The target was a DUF721 domain-containing protein from Flavobacteriia.

Target sequence: MSEWDERKRSGNAQPMKELVDKLMSAYQLQGKMTEMEVLSKWEEMMGKAVATRTTHLQIRMGVLILRLNSSVMRDELAHGKQIIIERVNQTAGKQIIHDVWFE

Starting antibody Fv, numbered sequentially along each chain: VH: EVQLVQSGAEVKKPGASVKVSCKASGYKGGIGFVHWVRQAPGQGLEWIGGISAILDYIKYRQKFQGRVTMTADTSTSTVYMELSSLRSEDTAVYYCARFIGVGGDSSYTSAFGVWGQGTLVTVSS VL: DVQVTQSPSSLSASVGDRVTITCRSSQSLLSSNGKNKLSWYLHKPGKAPQLLIYEASNRASGVPDRFSGSGSGTDFTLTISSLQPEDFATYYCMQSLQSPYTFGQGTKVEIK

A model of the two together, with the target as the first chain:
Amino acid sequence: MSEWDERKRSGNAQPMKELVDKLMSAYQLQGKMTEMEVLSKWEEMMGKAVATRTTHLQIRMGVLILRLNSSVMRDELAHGKQIIIERVNQTAGKQIIHDVWFE
Amino acid sequence: EVQLVQSGAEVKKPGASVKVSCKASGYKGGIGFVHWVRQAPGQGLEWIGGISAILDYIKYRQKFQGRVTMTADTSTSTVYMELSSLRSEDTAVYYCARFIGVGGDSSYTSAFGVWGQGTLVTVSS
Amino acid sequence: DVQVTQSPSSLSASVGDRVTITCRSSQSLLSSNGKNKLSWYLHKPGKAPQLLIYEASNRASGVPDRFSGSGSGTDFTLTISSLQPEDFATYYCMQSLQSPYTFGQGTKVEIK
């Protein structure tokens, strides 16, 4: 349905669209809060040595973006990428990432 | 790249144990995620298990569960695989191996690109 | 466990021949990130295995162009377009989608 047709056919079409938009925004915010809560447990998931050397940690489009200031640690974590994915998703209680990107 | 250097050949009697070492060296250093693969005479390749010290992760193939122990010594960049209660069918060449790194955009894969030279373990009475 | 089966178990070929080896998996090897977790190795007596192909179709560094891999899901192929004297060896596929990682039984390529 076009935006114009919805307003024409229903006197309340604009309020209904605004409600749907607000619900979608709240749902997206809940998803971001879930990701932030999970990432706040990074040290618990990966240990102090990894957490201390982590300089950037973010989830974007189902991908964990990870930067480390140790090339040896980055190399080893990259080889164990699937283990990282499993730990993050287990901590979240659902699948929130499907890949890891090492900056 | 990392190089993997293994300990020398071993001859053992049935019922004994063997401990094979795998030392990692290279321009970046570190142990890495080390896996063990063996080949018995006339047989194919068989994955035994893998260990990562940084990830605090060890996985054994079920067939070897209870007989194999993998450990790591980060101070010497060395991984060990110990196989106990040896049998004649454990006669094999034992390899350590690591997954390949595929370049600068952090694209790593689960394929063994770096291998040790192999360690022959002979179990005979 | 995921099983992979190679065909043929052995073959005889001459230098210059095109050689095709197949690997069939008991389940799809396509991972959630869109990569097929299937690799190919060359193994000669007295030497460590050598990685040829990873993720079904990518040549490892230093592997000649005559080696190519193809396939997706459950069916995969290693092709040697023009067999060279150094290519007489045993070839293995391996799945690495999930542990335990498993190898095919091997394909021995012998000189005719």
């Amino acid at each position: 349905m076009s935006e114009w047709d919805e307003r024409k056919r229903s006197g309340n079409a604009q309020p209904m669209k605004e409600l749907v938009d607000k619900l979608m925004s709240a749902y997206q915010l809940q998803g971001k809060m879930t990701e932030m809560e999970v990432l706040s447990k990074w040290e618990e998931m990966m240990g102090k040595a990894v957490a201390t050397r982590t300089t950037h940690l973010q989830i974007r489009m189902g991908v964990l973006i990870l930067r480390l200031n140790s090339s040896v640690m980055r190399d080893e974590l990259a080889h164990g990428k699937q283990i990282i994915i499993e730990r993050v998703n287990q901590t979240a209680g659902k699948q929130i990432i499907h890949d890891v990107w090492f900056e | 790249e990392v190089q993997l250097v293994q300990s020398g050949a071993e001859v053992k009697k049935p019922g004994a144990s063997v401990k094979v070492s795998c030392k990692a060296s290279g321009y970046k250093g570190g142990i890495g995620f080390v896996h063990w693969v063996r080949q018995a005479p006339g047989q194919g390749l068989e994955w035994i298990g893998g260990i990562s010290a940084i990830l605090d992760y060890i996985k054994y193939r079920q067939k070897f569960q209870g007989r194999v122990t993998m450990t790591a010594d980060t101070s010497t960049s060395t991984v060990y695989m110990e196989l106990s209660s040896l049998r004649s069918e454990d006669t094999a060449v034992y390899y350590c191996a690591r997954f390949i790194g595929v370049g600068g955009d952090s694209s790593y894969t689960s394929a063994f690109g770096v291998w040790g030279q192999g360690t022959l373990v002979t179990v005979s009475s | 466990d995921v099983q992979v089966t190679q065909s043929p178990s052995s073959l005889s070929a001459s230098v210059g021949d095109r050689v095709t080896i197949t690997c069939r998996s008991s389940q799809s090897l396509l991972s959630s990130n869109g990569k097929n977790k299937l690799s190919w190795y060359l193994h000669k007596p007295g030497k460590a295995p050598q990685l040829l192909i990873y993720e079904a179709s990518n040549r490892a560094s230093g592997v000649p162009d005559r080696f190519s891999g193809s396939g997706s899901g459950t069916d995969f192929t290693l092709t040697i377009s023009s067999l060279q004297p150094e290519d007489f060896a045993t070839y293995y596929c391996m799945q690495s989608l999930q542990s335990p990682y498993t190898f095919g039984q091997g394909t021995k390529v012998e000189i005719k």

Every structure and every effect on binding described here was predicted by computation, not measured.

## Trial 1: VH Ser106

The first substitution was VH S106N in CDR-H3. The serine had no assignable contacts, because the starting design could not be placed reliably on the target. The variant outperformed the start in silico and became the running best. VH Asn106 lay against target Trp101 and Phe102 and hydrogen-bonded to the Phe102 backbone, suggesting that the longer amide side chain helped anchor the loop.

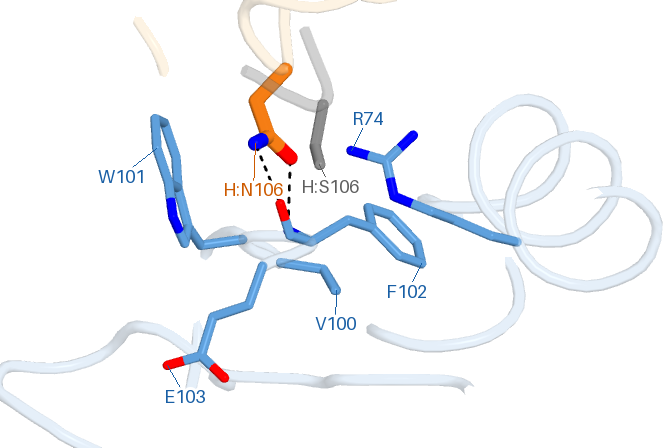
VH S106N near target Trp101 and Phe102, with the old side chain gray, the new one orange and target residues blue. Each close-up shows one of several predicted models, with close polar atoms joined by dashes; the text follows the consensus of the predictions, so the two can differ.

## Trial 2: VH Gly29 and Leu55

VH G29Y replaced a glycine that grazed target Val72, and VH L55D replaced a CDR-H2 leucine that contacted target Leu77 and Gly80 and bonded through its backbone to Arg87. By the model, the variant was far less likely to bind, and it had no reliable pose. A charge in this nonpolar helical patch was plausibly costly, although the substitutions were not separated.

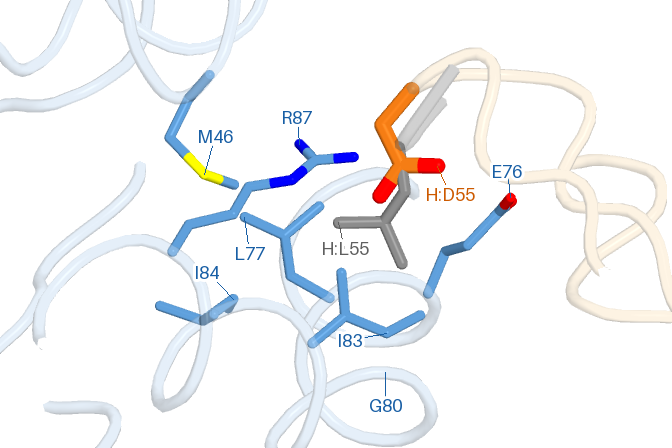
VH L55D near target Leu77, Gly80 and Arg87, with the variant overlaid on the earlier pose.

## Trial 3: VH Tyr108

VH Y108E removed a CDR-H3 ring that rested on target Ala78. The variant performed about level with the running best in silico and was not kept. The glutamate lay against target Lys81, VH Arg98 gained a hydrogen bond to target His79, and VL Asn33 met target Asp99. These gains may have offset the loss of the ring.

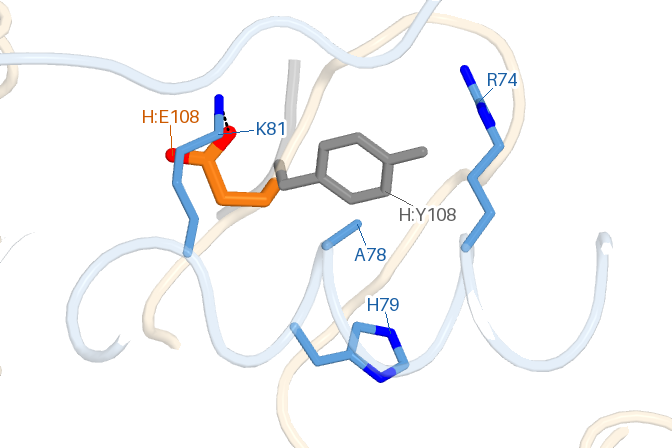
VH Y108E beside target Ala78, His79 and Lys81.

## Trial 4: VH Gly29 and Gly101

VH G29Y and G101N replaced glycines in marginal contact with target Val72 and His79, respectively. The modelled likelihood of binding hardly moved, and the running best stood. Neither new side chain engaged the target steadily, although VH Arg98 gained a salt bridge to target Asp75. The tolerance of G29Y here pointed to L55D as the likelier liability in trial 2.

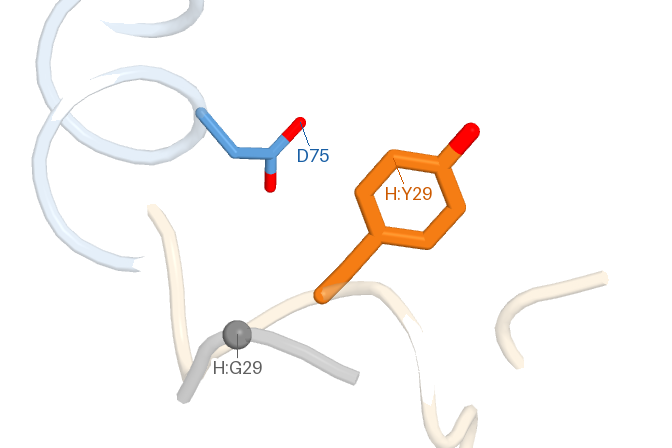
VH G29Y and target Asp75, with the old binder overlaid on the new pose.

## Trial 5: VH Ile54 and Asn106

VH I54M was paired with VH N106E. The isoleucine had contacted target Met73, Glu76 and Leu77, and the asparagine had held target Trp101 and Phe102. The pair underperformed badly in silico, leaving no dependable pose. A glutamate side chain cannot ordinarily donate a hydrogen bond as asparagine does, and flexible methionine may have fitted the helix less well; either could have been responsible.

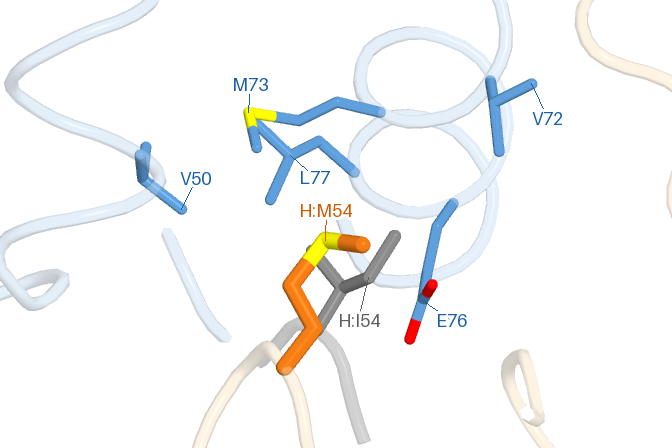
VH I54M near target Met73, Glu76 and Leu77.

## Trial 6: VL Ser32 and Asn33

In CDR-L1, VL S32D replaced a serine hydrogen-bonded to the backbone of target His98, and VL N33F an asparagine that brushed target Asp99. The model judged this variant much less likely to bind and could not place it with confidence. Losing the hydroxyl while adding negative charge near target Asp99 was a possible cause, though the phenylalanine may have contributed.

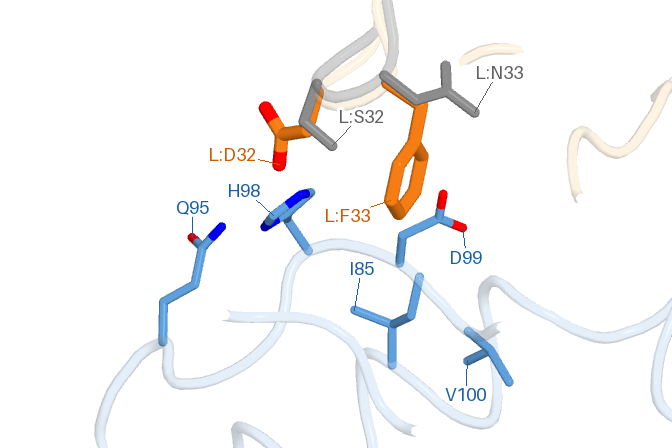
VL S32D and N33F near target His98 and Asp99, with the variant overlaid on the earlier pose.

## Trial 7: VH Tyr27 and Asn106

VH Y27H altered a tyrosine in slight contact with target Asp75, while VH N106I removed the amide bonded to target Phe102. The result fell far below the running best in silico and lacked a settled pose. As in trial 5, losing that hydrogen bond may have mattered, but neither trial isolated it.

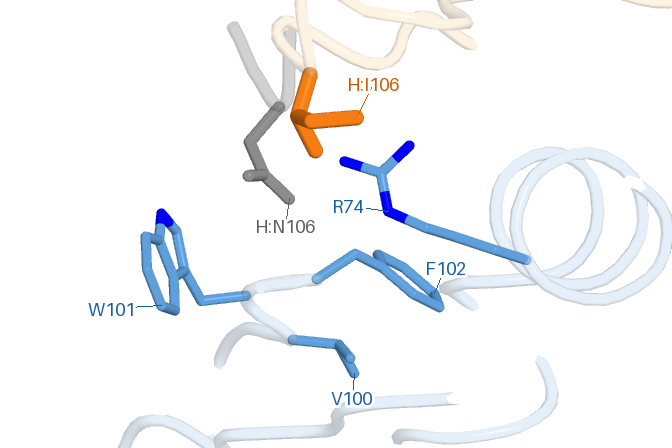
VH N106I beside target Trp101 and Phe102.

## Trial 8: VH Ser52 and Leu55

VH S52Y replaced a serine hydrogen-bonded to target Glu76, and VH L55H the leucine lying on target Leu77 and Gly80. Binding became far less likely by the model, which found no reliable arrangement. The bulky tyrosine may have crowded the helix, and histidine, like aspartate before it, may have been too polar for the leucine's site.

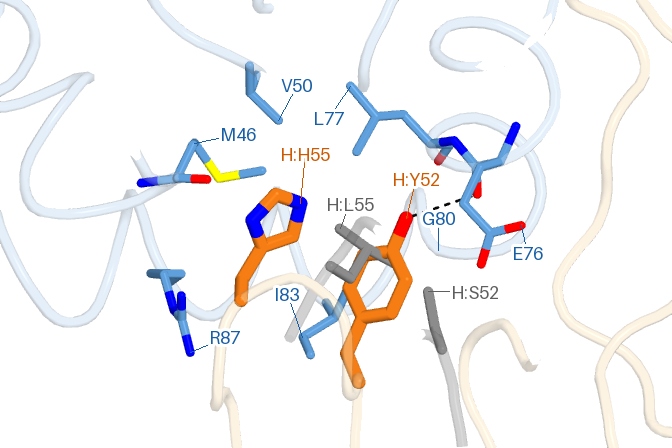
VH S52Y and L55H near target Glu76, Leu77 and Gly80.

## Trial 9: VH Phe33, Tyr57 and Tyr108

VH F33P, Y57E and Y108A each removed an aromatic ring. The phenylalanine had covered target His79, Gly80 and Ile83, and the tyrosines had touched target Ile83 and Ala78, respectively. The variant underperformed in silico, and its placement was uncertain, probably because so much packing surface was withdrawn from the helix at once.

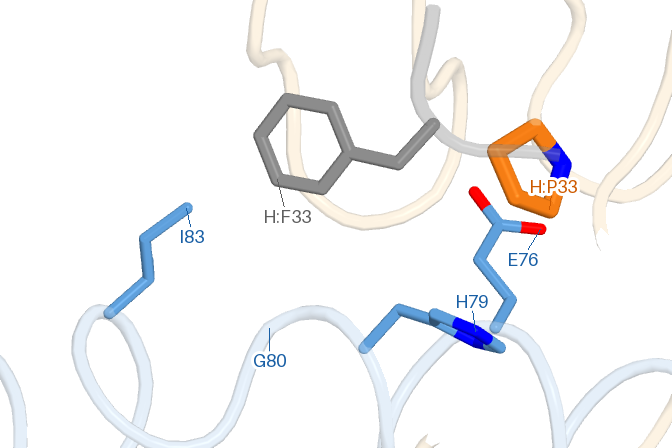
VH F33P near target His79, Gly80 and Ile83.

## Trial 10: VH Phe99 and VL Asn33

VH F99P and VL N33Y changed residues that only skimmed target His79 and Asp99, respectively. This design was far more likely to bind, by the model, and both substitutions joined VH S106N in the running best.

VH Pro99 now sat against target His79, and VL Tyr33 spanned target Lys81, Ile85 and Asp99. Target Glu76 gained a salt bridge with VH Arg98, a hydrogen bond from the VH Phe33 backbone and contact with VH Tyr27, while VH Phe33 and Leu55 left target Gly80. The tyrosine's reach and the proline's shaping of CDR-H3 may both have helped.

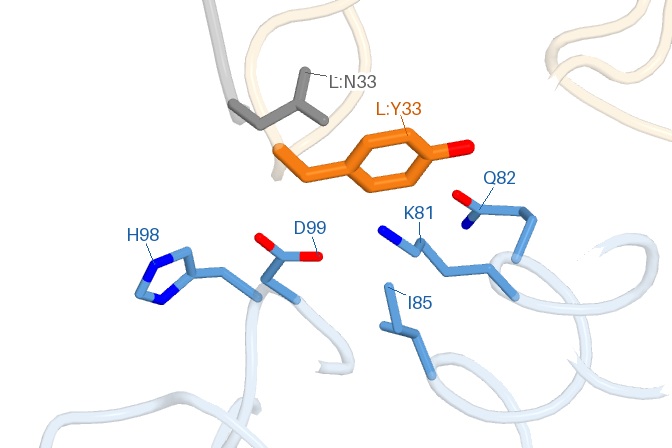
VL N33Y among target Lys81, Ile85 and Asp99.

## Trial 11: VH Gly29, Phe33 and Tyr108

VH G29I, F33P and Y108A came next. The glycine had grazed target Val72, the phenylalanine had touched target Ile83 and bonded through its backbone to Glu76, and the tyrosine had rested on target Ala78. The combination underperformed heavily in silico, with no trustworthy pose. Proline lacks a backbone NH, so the bond to target Glu76 was probably lost along with the aromatic packing.

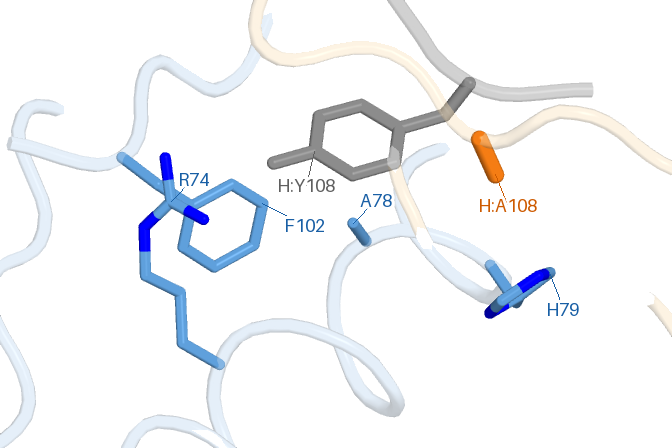
VH Y108A near target Arg74, Ala78 and His79.

## Trial 12: VH Ile54 and Gly101

VH I54L reshaped a side chain lying on target Met73 and Glu76, and VH G101I enlarged a residue at the edge of target His79. The model rated the variant far less likely to bind. The leucine kept those contacts and added target Leu77, and the new isoleucine pressed on target His79, but VL Ser32 lost target His98 and VL Tyr33 lost target Ile85. Closer VH contact may therefore have come at the expense of CDR-L1.

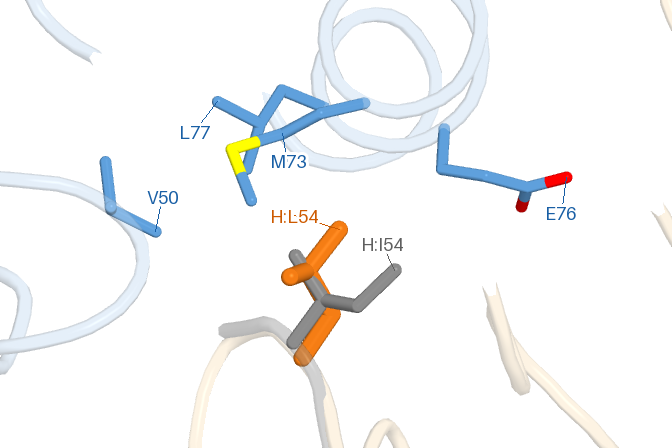
VH I54L beside target Met73, Glu76 and Leu77.

## Trial 13: VH Phe33, VH Arg98 and VL Tyr33

VH F33H and R98H altered residues bonded to target Glu76, while VL Y33L removed the ring spanning target Lys81, Ile85 and Asp99. In silico the variant underperformed by a wide margin and could not be positioned reliably. Histidine, short and mostly neutral, was unlikely to preserve the arginine's salt bridge, although any of the substitutions could have contributed.

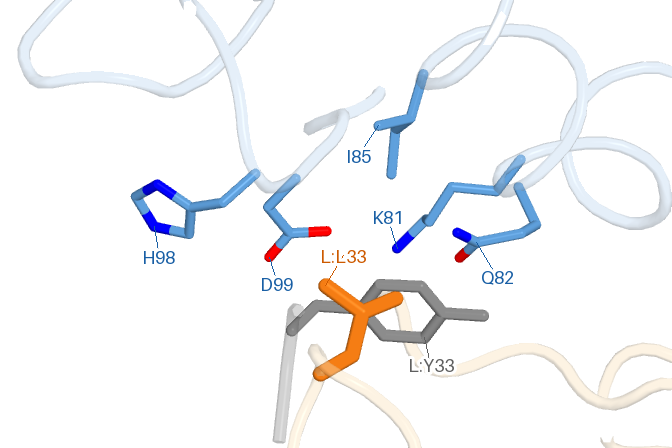
VL Y33L near target Lys81, Ile85 and Asp99.

## Trial 14: VH Phe33, Leu55 and Arg98

VH F33K, L55N and R98K replaced the side chains meeting target Ile83, Leu77 and Glu76, respectively. By the model, binding was much less likely, and no clear pose emerged. Because R98K preserved the charge, the loss of hydrophobic packing seemed the simpler explanation, though lysine also lacks arginine's bonding geometry.

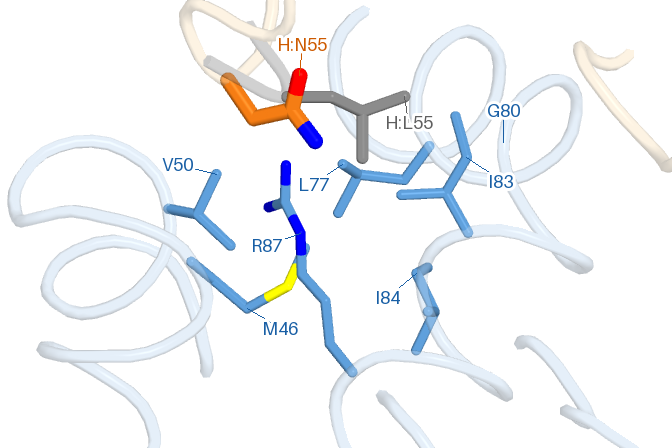
VH L55N near target Leu77, Ile83 and Arg87, with the variant overlaid on the earlier pose.

## Trial 15: VH Ile100, Gly101 and Ser110

VH I100R, G101I and S110Q all fell in CDR-H3. The original isoleucine and glycine had only brushed target His79, and the serine had no steady contact. The variant outperformed the running best in silico and replaced it.

The VH Arg100 backbone hydrogen-bonded to target His79, VH Gln110 bonded to that histidine's backbone, and VH Ile101 lightly touched target Asp75, Glu76 and His79. VH Phe33 regained target His79 and Gly80, whereas VH Asn106 lost its contact with target Trp101 and its bond to Phe102. Fuller engagement of the histidine probably outweighed these losses, though no single substitution could be credited.

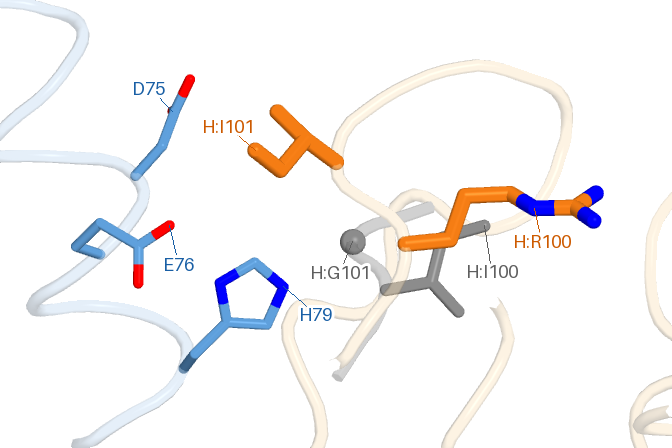
VH I100R and G101I near target Asp75, Glu76 and His79, with the old binder overlaid on the new pose.

## Trial 16: VL Ser31

VL S31L changed a serine in faint contact with target Gln82. This alone made the design far less likely to bind, by the model. The leucine remained just as peripheral, but VH Phe33 and Arg98 lost their bonds to target Glu76, and VH Tyr108 its bond to target Asp75. VH Gly30 and Ile54 gained contacts, suggesting a shifted pose, but the local contacts did not explain why.

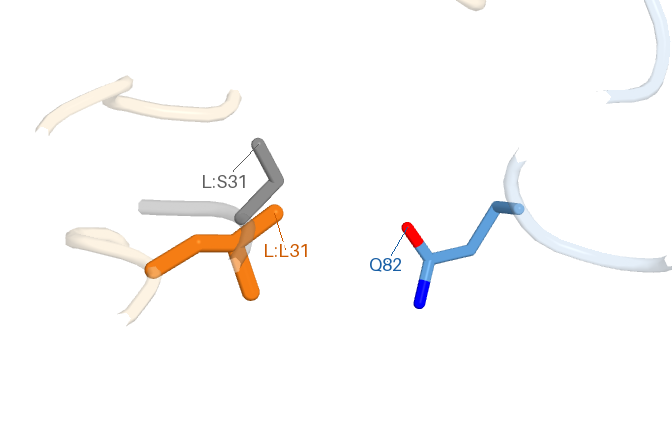
VL S31L beside target Gln82.

## Trial 17: VH Phe33 and VL Ser32

VH F33Q removed the ring over target His79, Gly80 and Ile83, and VL S32Y replaced the serine bonded to the backbone of target His98. The pair greatly underperformed in silico and yielded no credible pose. Glutamine probably packed less well than phenylalanine, and tyrosine may have been too large for the serine's site.

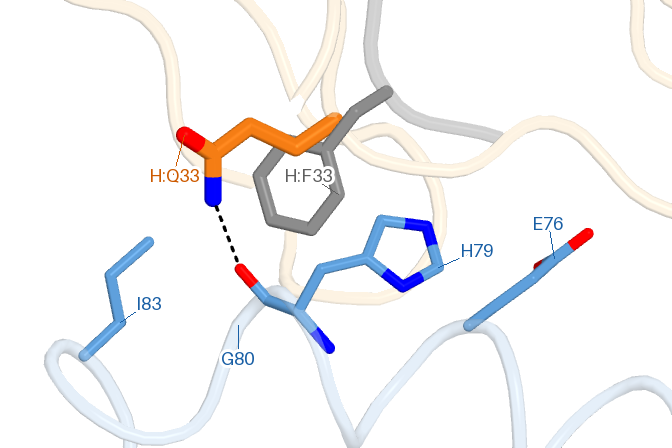
VH F33Q near target His79, Gly80 and Ile83.

## Trial 18: VH Ile54, Tyr57 and Tyr108

VH I54F, Y57D and Y108H were made together. VH Ile54 had touched target Glu76, VH Tyr57 target Ile83, and VH Tyr108 target Asp75, Ala78 and His79. The variant was less likely to bind, by the model, and was not kept.

The phenylalanine added target Met73, and the aspartate retained target Ile83 while forming a salt bridge with Arg87. However, the histidine did not reach target Asp75, and the VH Asp56 backbone lost its bond to target Arg87. The new salt bridge apparently did not compensate for the lost hydrogen bonds.

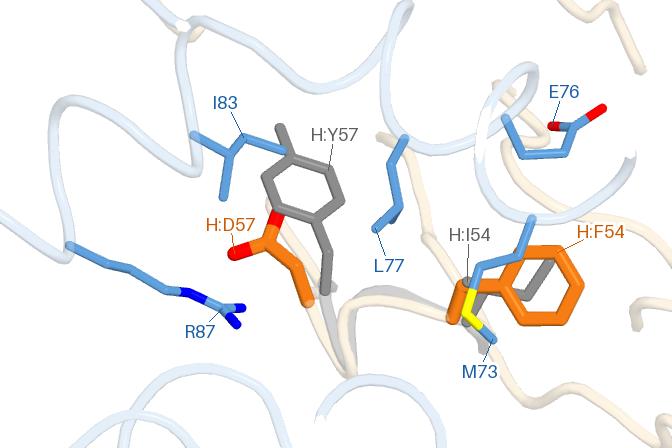
VH I54F and Y57D near target Met73, Glu76, Ile83 and Arg87.

## The overall best design

The best design was that of trial 15, which carried VH F99P, I100R, G101I, S106N and S110Q together with VL N33Y. It had a confidently predicted interface and, by the model, was far more likely to bind than the start.

Its sequence was: VH: EVQLVQSGAEVKKPGASVKVSCKASGYKGGIGFVHWVRQAPGQGLEWIGGISAILDYIKYRQKFQGRVTMTADTSTSTVYMELSSLRSEDTAVYYCARPRIVGGDNSYTQAFGVWGQGTLVTVSS VL: DVQVTQSPSSLSASVGDRVTITCRSSQSLLSSYGKNKLSWYLHKPGKAPQLLIYEASNRASGVPDRFSGSGSGTDFTLTISSLQPEDFATYYCMQSLQSPYTFGQGTKVEIK

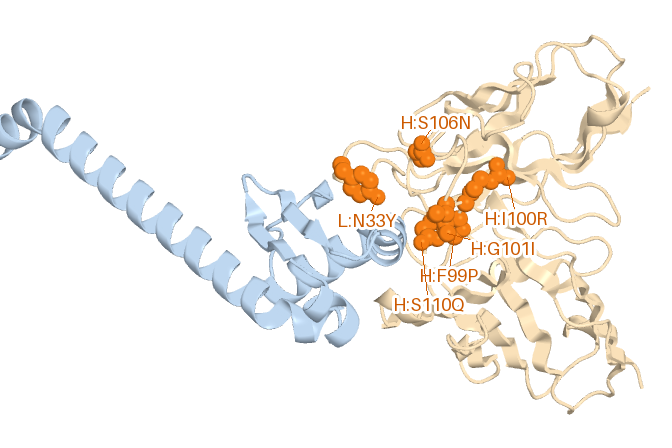
The whole final complex, with the target pale blue, the binder pale orange and side chains that differ from the start as orange spheres.

The predictions favored a binder that covered the target's helical surface from Asp75 to Arg87 with hydrophobic and aromatic side chains: VH Phe33, Ile54, Leu55, Tyr57 and Tyr108. Polar anchors accompanied this packing, with VH Arg98 paired to target Glu76, VH Tyr108 bonded to target Asp75, and the CDR-H2 backbone bonded to target Arg87. Target His79 was best served by VH Pro99, the VH Arg100 backbone and an amide at VH Gln110. In VL, the model preferred small polar residues at Ser31 and Ser32, the latter bonded to target His98, beside the broad ring of VL Tyr33.

The predictions disfavored leucine at VL position 31 and, on the evidence of combined substitutions, polar residues at VH position 55, loss of the phenylalanine at VH position 33, and new contacts gained at the cost of established hydrogen bonds.